Interviewer: One histidine stands out on this target, a low molecular weight phosphatase family protein from the Parcubacteria group. It sits on a helix, and the starting binder meets it with three residues. Here are the sequences.

Target: MAKAILCVCMGNTCRSPMVEALVRQGLAERGIEAQVESCGLLDELLEGKFTTANEHSIEMMSHEGIDISGHEPRHVSVVGDIGSFDAIIAVTDSVKSTLIELGADGERIVVLNGANGGVPDPYEKGRDAYVQCIATIKGALPDVIAVL

Starting binder: NKLEAAEEALEIAEEFKELAEENRDIASKINNIAATKLLELAGREGLDSGFDRIYYAMLGRGFPQSSEEYIERFDDVIEELEEIIEEEAEAEQ

The predicted pose of the binder on its target:
């Protein structure tokens, strides 16, 4: 049946919405049925402090032909049973460690670009940081998608 | 100046292509660095249509399956930059 994939960063505004969109696209290009979601670890998400994807993330995805302007950031606690996902894509080792503390099976977690320190956080670093971020994600995703 | 920026971008693309050909085992990383540099230059110098064309050539065409595909992207972006240079040269007339 369809694979269940969860993409996780801290705020679910900058990195994981882009990872979610690109993973969904990459699996579709391979003819693989998947349900791809994303979430964040920051408690501020439960307080309603983040309402959209970052404008630069929306821009980068528009260059991919993907509209993420409707993305609604959400906390990991509201995605249901984290153990039900076939794979979890964490943007950093720190995100992976936190997921394990929350009860996730570490064998199901892949750290995107892990050999090179993960995906840099572009938050409040300007548009060029999002250019670097998307290039990093696109360089690292082929190896991840190949094993999903 | 847009023409000068496009000419600089072309030189950068050619230099990085040679680097990728000499270092095929890290062609994807070289492609990533080159794409970042070209897009930063295009954004700073107001090459708006150039940004989209560079993005598509370097990043927006699915996921490469080999070092050869990463290297071939340099040929594509070089061709786009040569066209951009012609367009900007004509606009200055």
């Amino acid at each position: 049946m369809a694979k269940a994939i969860l993409c996780v960063c801290m705020g679910n505004t900058c990195r994981s919405p882009m990872v979610e969109a690109l993973v969904r696209q990459g699996l579709a290009e391979r003819g693989i049925e998947a349900q791809v979601e994303s979430c964040g670890l920051l408690d501020e998400l439960l307080e309603g402090k983040f309402t959209t994807a970052n404008e630069h993330s929306i821009e980068m995805m528009s260059h991919e032909g993907i509209d993420i302007s409707g993305h609604e950031p959400r906390h990991v606690s509201v995605v249901g049973d984290i153990g039900s996902f076939d794979a979890i894509i964490a943007v950093t080792d720190s995100v992976k460690s936190t997921l394990i503390e929350l009860g996730a099976d570490g064998e199901r977690i892949v750290v995107l670009n892990g050999a090179n320190g993960g995906v840099p956080d572009p938050y409040e670093k300007g548009r060029d940081a999002y250019v670097q971020c998307i290039a990093t994600i696109k360089g690292a995703l082929p190896d991840v998608i190949a094993v999903l | 100046n847009k023409l000068e920026a496009a000419e600089e971008a072309l030189e950068i693309a050619e230099e990085f292509k040679e680097l990728a050909e000499e270092n095929r085992d890290i062609a994807s990383k070289i492609n990533n660095i080159a794409a970042t540099k070209l897009l930063e230059l295009a954004g700073r110098e107001g090459l708006d249509s150039g940004f989209d064309r560079i993005y598509y050539a370097m990043l927006g065409r699915g996921f490469p399956q080999s070092s050869e595909e990463y290297i071939e992207r340099f040929d594509d972006v070089i061709e786009e930059l040569e066209e951009i240079i012609e367009e900007e040269a004509e606009a200055e007339q």

Designer: That histidine is the target's His63, and the binder's Phe51, Asp52 and Tyr55 all touch it from helix 3. Helix 2 of the binder lies along a second target stretch, from Arg127 to Ala135, where Arg44 forms a salt bridge with Asp128. Phe63, in the loop after helix 3, covers Lys138, Leu141, Pro142 and Ile145. Everything here, structures and binding effects alike, is computed; nothing has been measured.

Interviewer: Start with helix 2. Is binding lost with Asn32His?

Designer: Asn32 hydrogen-bonds to the backbone of the target's Ala135 and rests against that residue. No, predicted binding is preserved, and the baseline stays as it is. His32 gives up the Ala135 contacts and leans on Lys138 and Gly139 instead. Perhaps the new contacts simply offset the lost ones.

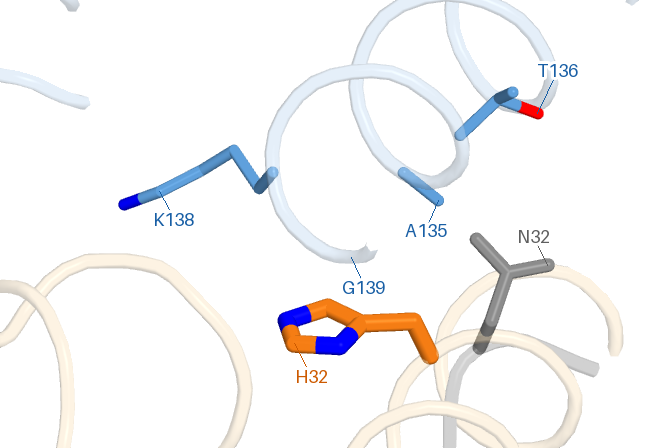
Asn32His near the target's Ala135, Thr136, Lys138 and Gly139, with the old side chain gray, the new one orange and the target's residues blue. Each close-up shows one of several predicted models, with close polar atoms joined by dashes; the text follows the consensus of the predictions, so the two can differ.

Interviewer: I'd welcome your opinion on Thr36Val, also on helix 2. Does it push the affinity up or down?

Designer: Thr36 sits against the target's Gln132. Up, the model predicts, so Val36 joins the baseline. It keeps Gln132 and adds Val131, although the binder's Leu59 loses its contact with Ala135. A likely reason is that valine swaps a polar hydroxyl for a greasy surface, which suits Val131.

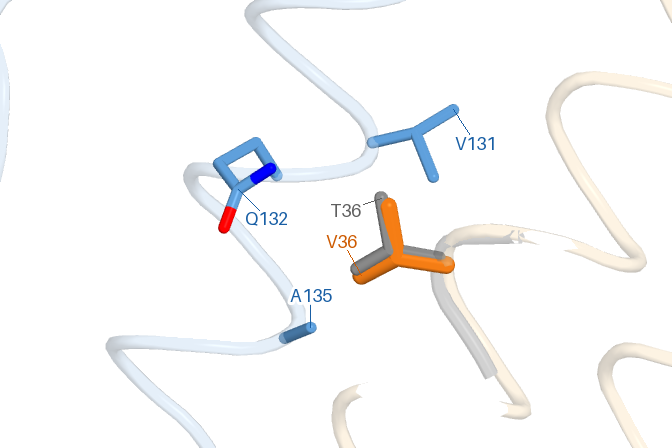
Thr36Val beside the target's Val131, Gln132 and Ala135.

Interviewer: In the computational model, does Asp52Glu tighten or loosen the complex?

Designer: Asp52, on helix 3, hydrogen-bonds to the target's His63. Neither; the modelled complex holds about as well as before, and the baseline keeps Asp52. Glu52 makes the same hydrogen bond and also lies against the histidine. Both side chains are acids, which probably explains the tie.

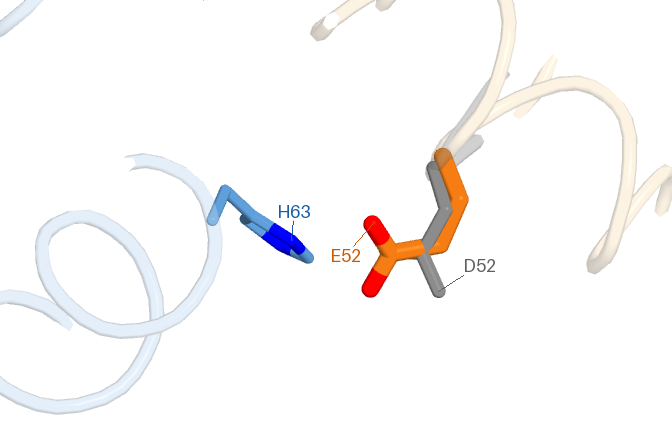
Asp52Glu facing the target's His63.

Interviewer: Is the pair Phe51Ile and Tyr55Phe an upgrade?

Designer: Phe51 packs against the target's His63, Arg127 and Val131. Tyr55 packs against His63, Glu64 and Ile134, and hydrogen-bonds to Glu64. No, it's a predicted downgrade, and a large one; the baseline stands. The model no longer settles on a way for the binder to dock, so there are no new contacts to read. One replacement removes an aromatic ring and the other a hydroxyl. Either could hurt, and this candidate can't separate them.

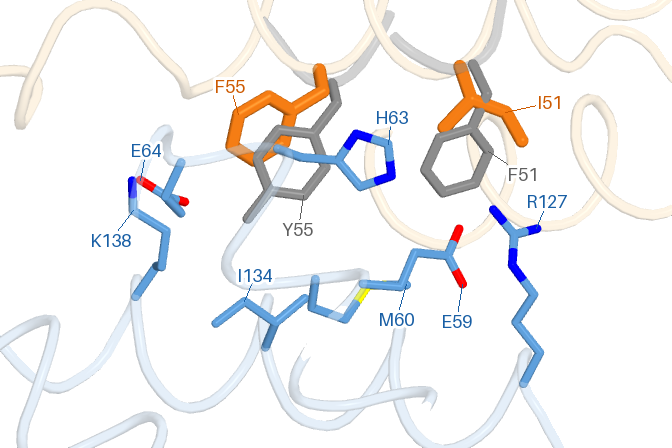
Phe51Ile and Tyr55Phe, laid onto the earlier design's pose, near the target's His63, Glu64, Arg127 and Ile134.

Interviewer: Claim: the variant with Glu40Asp and Tyr55Asn binds the target about as well as the baseline. True or false?

Designer: Glu40, on helix 2, lies against the target's Asp128, acid beside acid. Tyr55 has the contacts just described. False; the variant is predicted to bind far worse, and it is dropped. Again the docking is unsettled. Asp40 keeps the negative charge, while Asn55 loses the ring, so the tyrosine is the likelier culprit, but the pairing leaves that unproven.

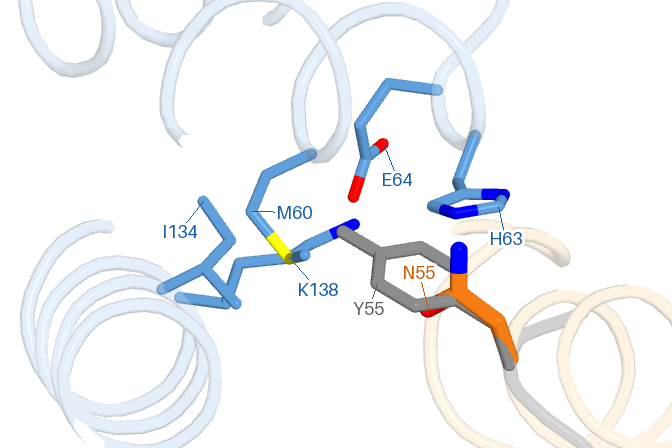
Tyr55Asn, laid onto the earlier design's pose, near the target's Met60, His63, Glu64, Ile134 and Lys138.

Interviewer: Is binding lost with Gly43Ser, on helix 2?

Designer: Gly43 only grazes the target's Arg127. Yes, predicted binding declines, and the glycine stays. Ser43 does no more than brush Arg127 and Asp128, and the binder's Phe63 loses touch with Ile145. Those small shifts don't really explain the result.

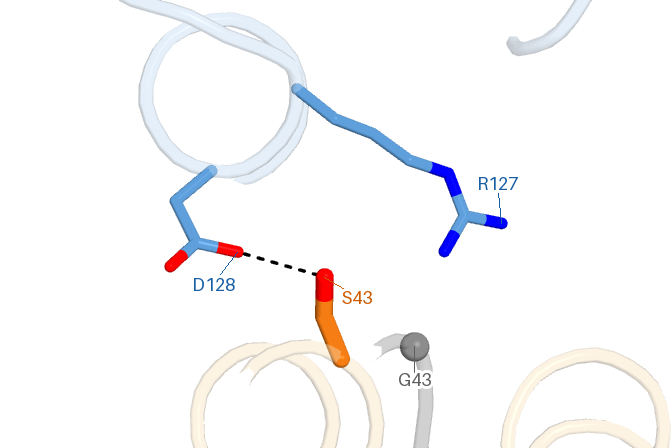
Gly43Ser near the target's Arg127 and Asp128.

Interviewer: Asn32His again, now with Val36 in the baseline. Does it push the affinity up or down?

Designer: In this baseline Asn32 has only slight contact with the target's Ala135 and Gly139. Down, by prediction, so Asn32 remains. His32 has the same slight contacts, and Phe63 again lets go of Ile145. The contacts offer no clear reason. The same replacement was neutral before Val36 arrived, so its effect seems to depend on context.

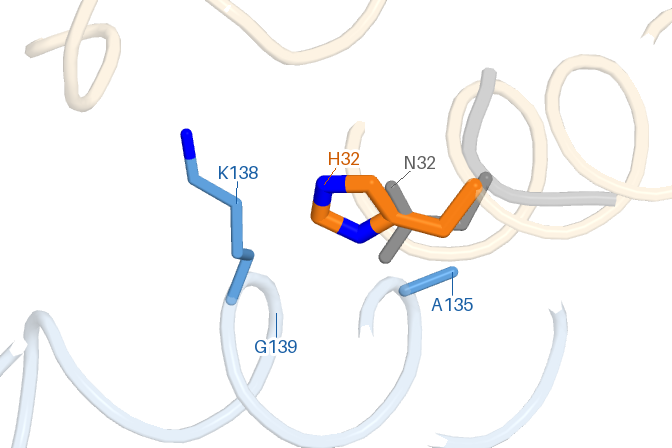
Asn32His, with Val36 in place, near the target's Ala135, Lys138 and Gly139.

Interviewer: Does Asn32His together with Tyr55Gly tighten or loosen the modelled complex?

Designer: Asn32 is the light toucher we just saw; Tyr55 holds His63, Glu64 and Ile134. It loosens the complex severely in the model, and the baseline is unchanged. No dependable docking emerges. Since Asn32His alone costs less, the extra damage points to Tyr55Gly, which deletes the whole side chain.

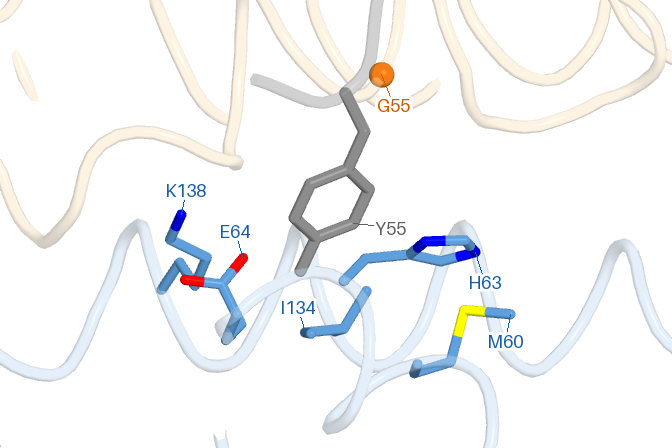
Tyr55Gly near the target's Met60, His63, Glu64, Ile134 and Lys138.

Interviewer: Is Val36Glu with Leu59Ile an upgrade?

Designer: Val36 packs against the target's Val131 and Gln132. Leu59, on helix 3, hydrogen-bonds through its own backbone to Lys138. No, a steep downgrade is predicted, and both residues stay. The docking can't be placed with confidence. A charged glutamate is a poor match for Val131, which may be the larger problem, but the two replacements aren't separated.

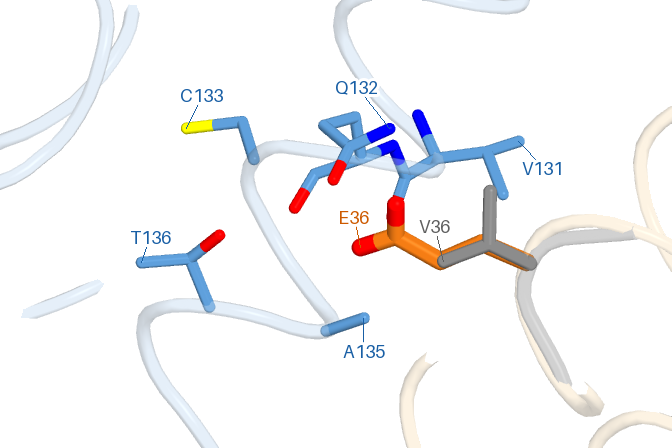
Val36Glu, laid onto the earlier design's pose, near the target's Val131, Gln132 and Ala135.

Interviewer: Claim: the variant with Asp52Asn and Tyr55Glu matches the baseline. True or false?

Designer: Asp52 hydrogen-bonds to the target's His63, and Tyr55 packs beside it while also bonding to Glu64. False; the variant is predicted to bind far worse, and it goes no further. The model finds no reliable placement. Glu55 would put a negative charge where the target already has Glu64, a plausible cause, though Asp52Asn may contribute.

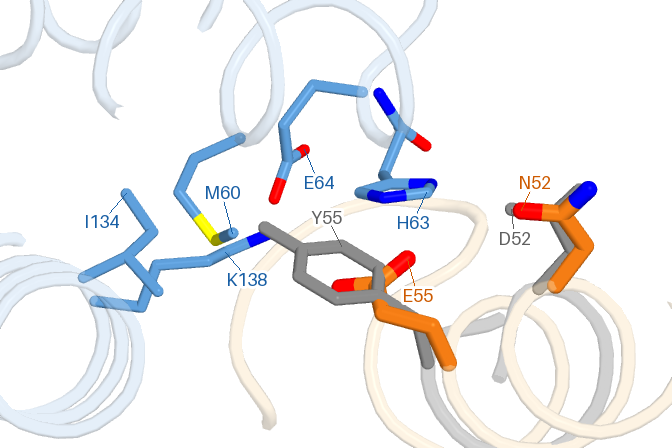
Asp52Asn and Tyr55Glu, laid onto the earlier design's pose, near the target's His63, Glu64 and Ile134.

Interviewer: Is binding lost with Gly43Ala?

Designer: Gly43 still just grazes the target's Arg127. Yes, predicted binding declines, and Gly43 is kept. Ala43 brushes Arg127 and Asp128. Nearby, Glu40 moves away from Asp128 and gains a hydrogen bond to Gln132, while Phe63 loses Ile145. The contacts don't settle the matter, but alanine and serine are both larger than glycine, so space may be short here.

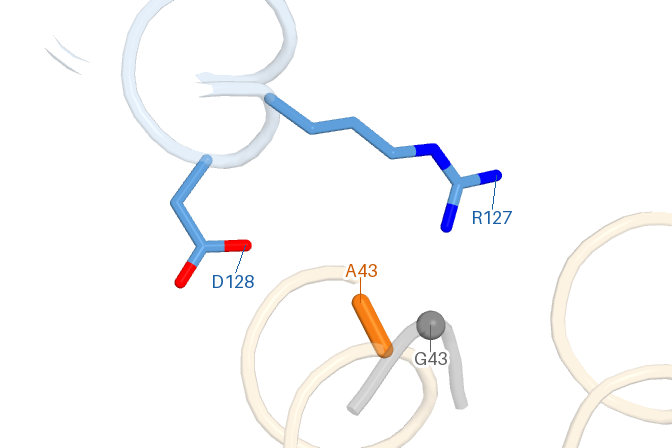
Gly43Ala near the target's Arg127 and Asp128.

Interviewer: Asn32His with Glu40Lys: does that pair push the affinity up or down?

Designer: Asn32 barely meets the target's Ala135 and Gly139, and Glu40 presses its negative charge close to Asp128. Up, the model predicts, and both replacements enter the baseline. His32 adds a faint contact with Lys138. Lys40 still packs against Asp128, now with the opposite charge. Asn32His alone was predicted to hurt this same baseline, so the gain probably comes from Glu40Lys, or from the two together.

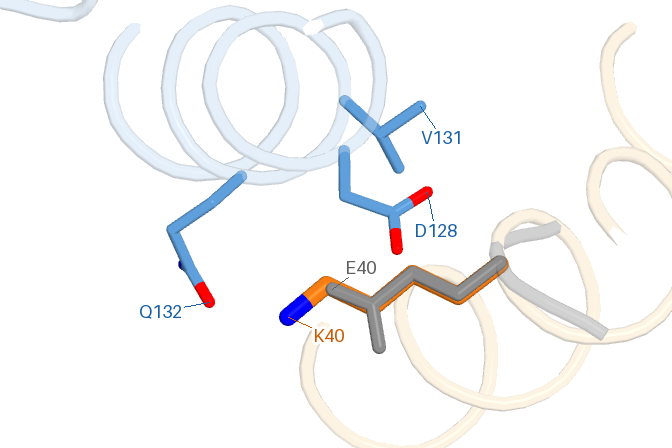
Glu40Lys near the target's Asp128, Val131 and Gln132.

Interviewer: Now the loop. Does Phe63Arg with Ser66Thr tighten or loosen the complex in the model?

Designer: Phe63 packs against the target's Lys138, Leu141 and Pro142; Ser66 has no lasting contact. It tightens the modelled complex, and both replacements are carried forward. Arg63 forms a salt bridge with Asp143, hydrogen-bonds to the backbone of Gly139, and packs on Gly139 and Pro142. His32 gains a hydrogen bond to Gln132 and packs on Ala135, while Lys40 reaches Val131. Thr66 still touches nothing steadily, so Arg63, with its charge matched to Asp143, is the likelier source of the gain.

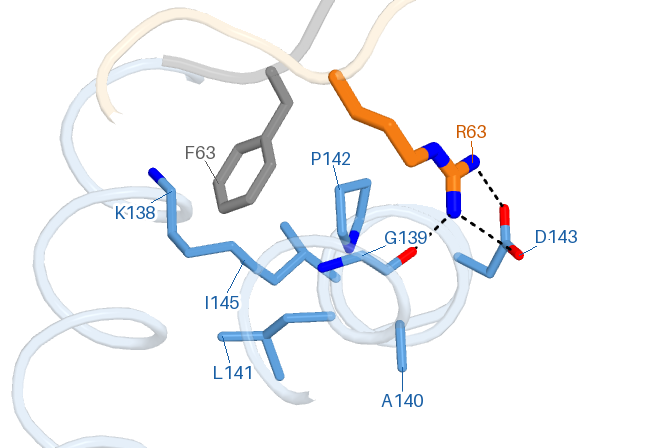
Phe63Arg near the target's Lys138, Gly139, Pro142 and Asp143.

Interviewer: Is Asp52Glu with Arg63Phe an upgrade on that?

Designer: Asp52 now both hydrogen-bonds to and packs on the target's His63, and Arg63 has the contacts just listed. No, a downgrade is predicted, and the baseline holds. Glu52 keeps the packing but not the hydrogen bond. Phe63 returns to Lys138, Leu141 and Pro142, giving up the salt bridge. His32, Lys40 and Leu59 each lose a contact too. Either replacement could be responsible.

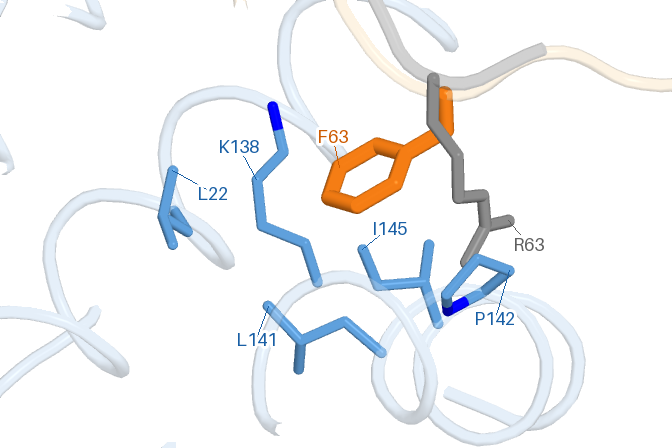
Arg63Phe, with the old binder laid onto the new pose, near the target's Lys138, Leu141, Pro142 and Ile145.

Interviewer: Claim: with the baseline so changed, the Gly43Ser variant now binds about equally. True or false?

Designer: Gly43 still has only a glancing contact with the target's Arg127. False; the variant is predicted to bind worse, and the glycine stays. Ser43 does gain a hydrogen bond to Arg127, so the visible contacts point the other way. Limited room for a side chain remains a reasonable guess.

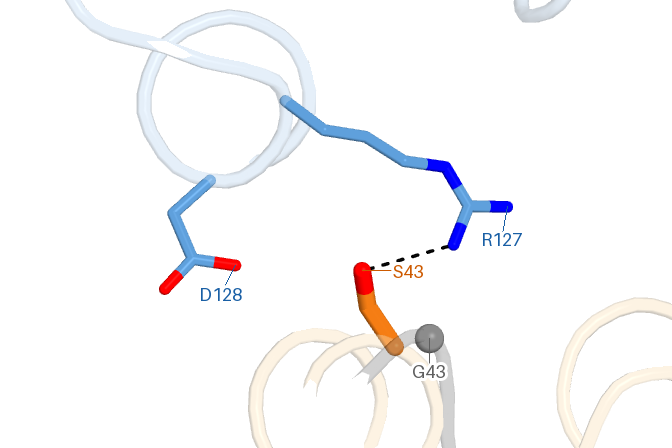
Gly43Ser, in the updated baseline, near the target's Arg127 and Asp128.

Interviewer: Is binding lost with Asp25Glu, in the loop before helix 2?

Designer: Asp25 has no steady contact with the target. No, predicted binding is preserved, at about the same level, and Asp25 remains. Glu25 doesn't reach the target either, and it carries the same charge, so little change is unsurprising.

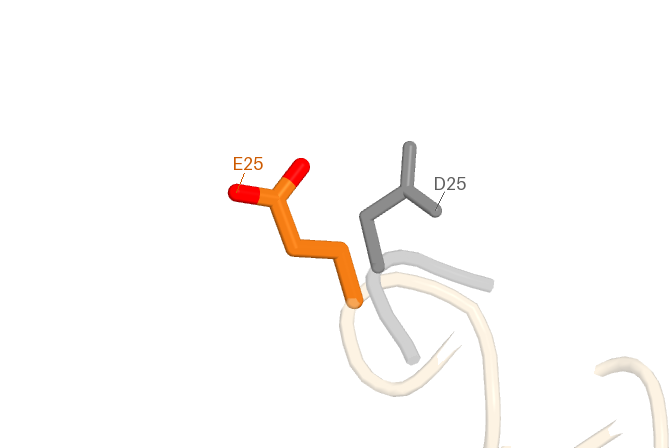
Asp25Glu, with no target residue close enough to be drawn.

Interviewer: Gly43Ser with Asp52Glu: affinity up or down?

Designer: Gly43 grazes the target's Arg127; Asp52 bonds to and packs on His63. Down, by prediction, and neither is adopted. Ser43 bonds to and packs on Arg127, but Glu52 loses its hydrogen bond to His63, and Lys40 loses Val131. Gly43Ser is predicted to hurt by itself, so any added cost from Glu52 is unclear.

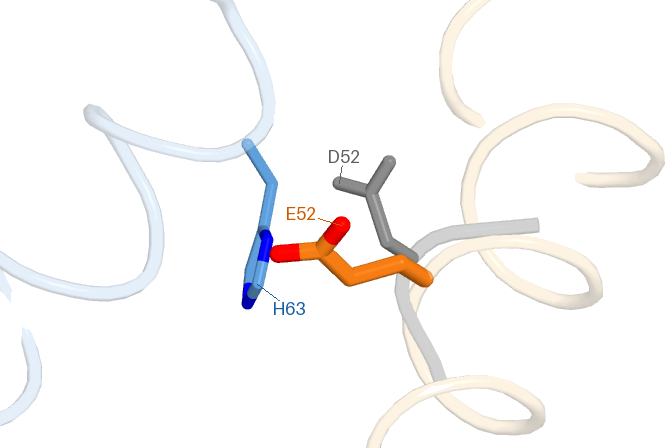
Asp52Glu, paired with Gly43Ser, near the target's His63.

Interviewer: And Gly43Ser with Arg63Phe: does the modelled complex tighten or loosen?

Designer: Gly43 has its glancing touch on Arg127, while Arg63 holds the target's Gly139, Pro142 and Asp143. It loosens markedly in the model, and the baseline stands. Ser43 bonds to Arg127, but Phe63 trades the salt bridge for packing on Lys138, Leu141 and Pro142. His32 loses Gln132 and Ala135, and Lys40 loses Val131. Gly43Ser alone is predicted to cost less, so losing Arg63 probably adds to the harm.

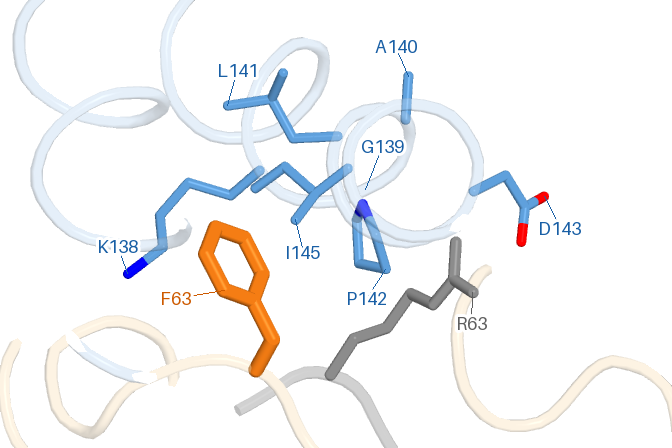
Arg63Phe near the target's Lys138, Leu141, Pro142 and Asp143.

Interviewer: Which design comes out best overall?

Designer: The baseline carrying Asn32His, Thr36Val, Glu40Lys, Phe63Arg and Ser66Thr. It is predicted to bind far better than the starting binder.

Final binder: NKLEAAEEALEIAEEFKELAEENRDIASKINHIAAVKLLKLAGREGLDSGFDRIYYAMLGRGRPQTSEEYIERFDDVIEELEEIIEEEAEAEQ

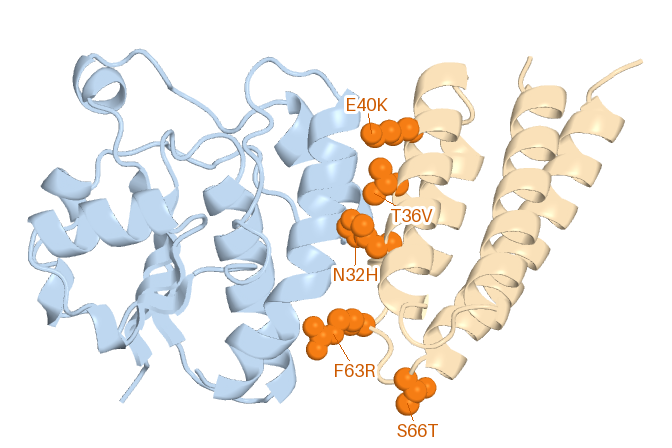
The whole final complex, with the target pale blue, the binder pale orange and the side chains that differ from the start shown as orange spheres.

Interviewer: So what does this target want from a binder?

Designer: Around the target's His63, the predictions favor keeping Phe51, Asp52 and Tyr55. Every candidate that replaces Tyr55, whether with Phe, Asn, Gly or Glu, fares far worse. Each carries a second replacement, so the case is strong but not airtight. It favors a ring that also has a hydroxyl. Phe51 is replaced only alongside Tyr55, so its own weight is unknown. At 52 an acid suits the histidine; glutamate alone ties with aspartate in an early baseline, but later loses the hydrogen bond.

Along helix 2, the predictions favor a small greasy residue at 36, facing Val131 and Gln132, and a positive charge at 40, near Asp128. Arg44 already pairs with Asp128 and is never varied. Position 43 should stay glycine, since both alanine and serine are predicted to hurt. Histidine at 32 is worth having only in the right company.

In the loop, arginine at 63 appears to suit Asp143 and the Gly139 backbone better than phenylalanine does, though it is never tested alone. What to avoid, then, is a side chain at 43, negative charge facing Asp128 or Glu64, and any trade of Tyr55.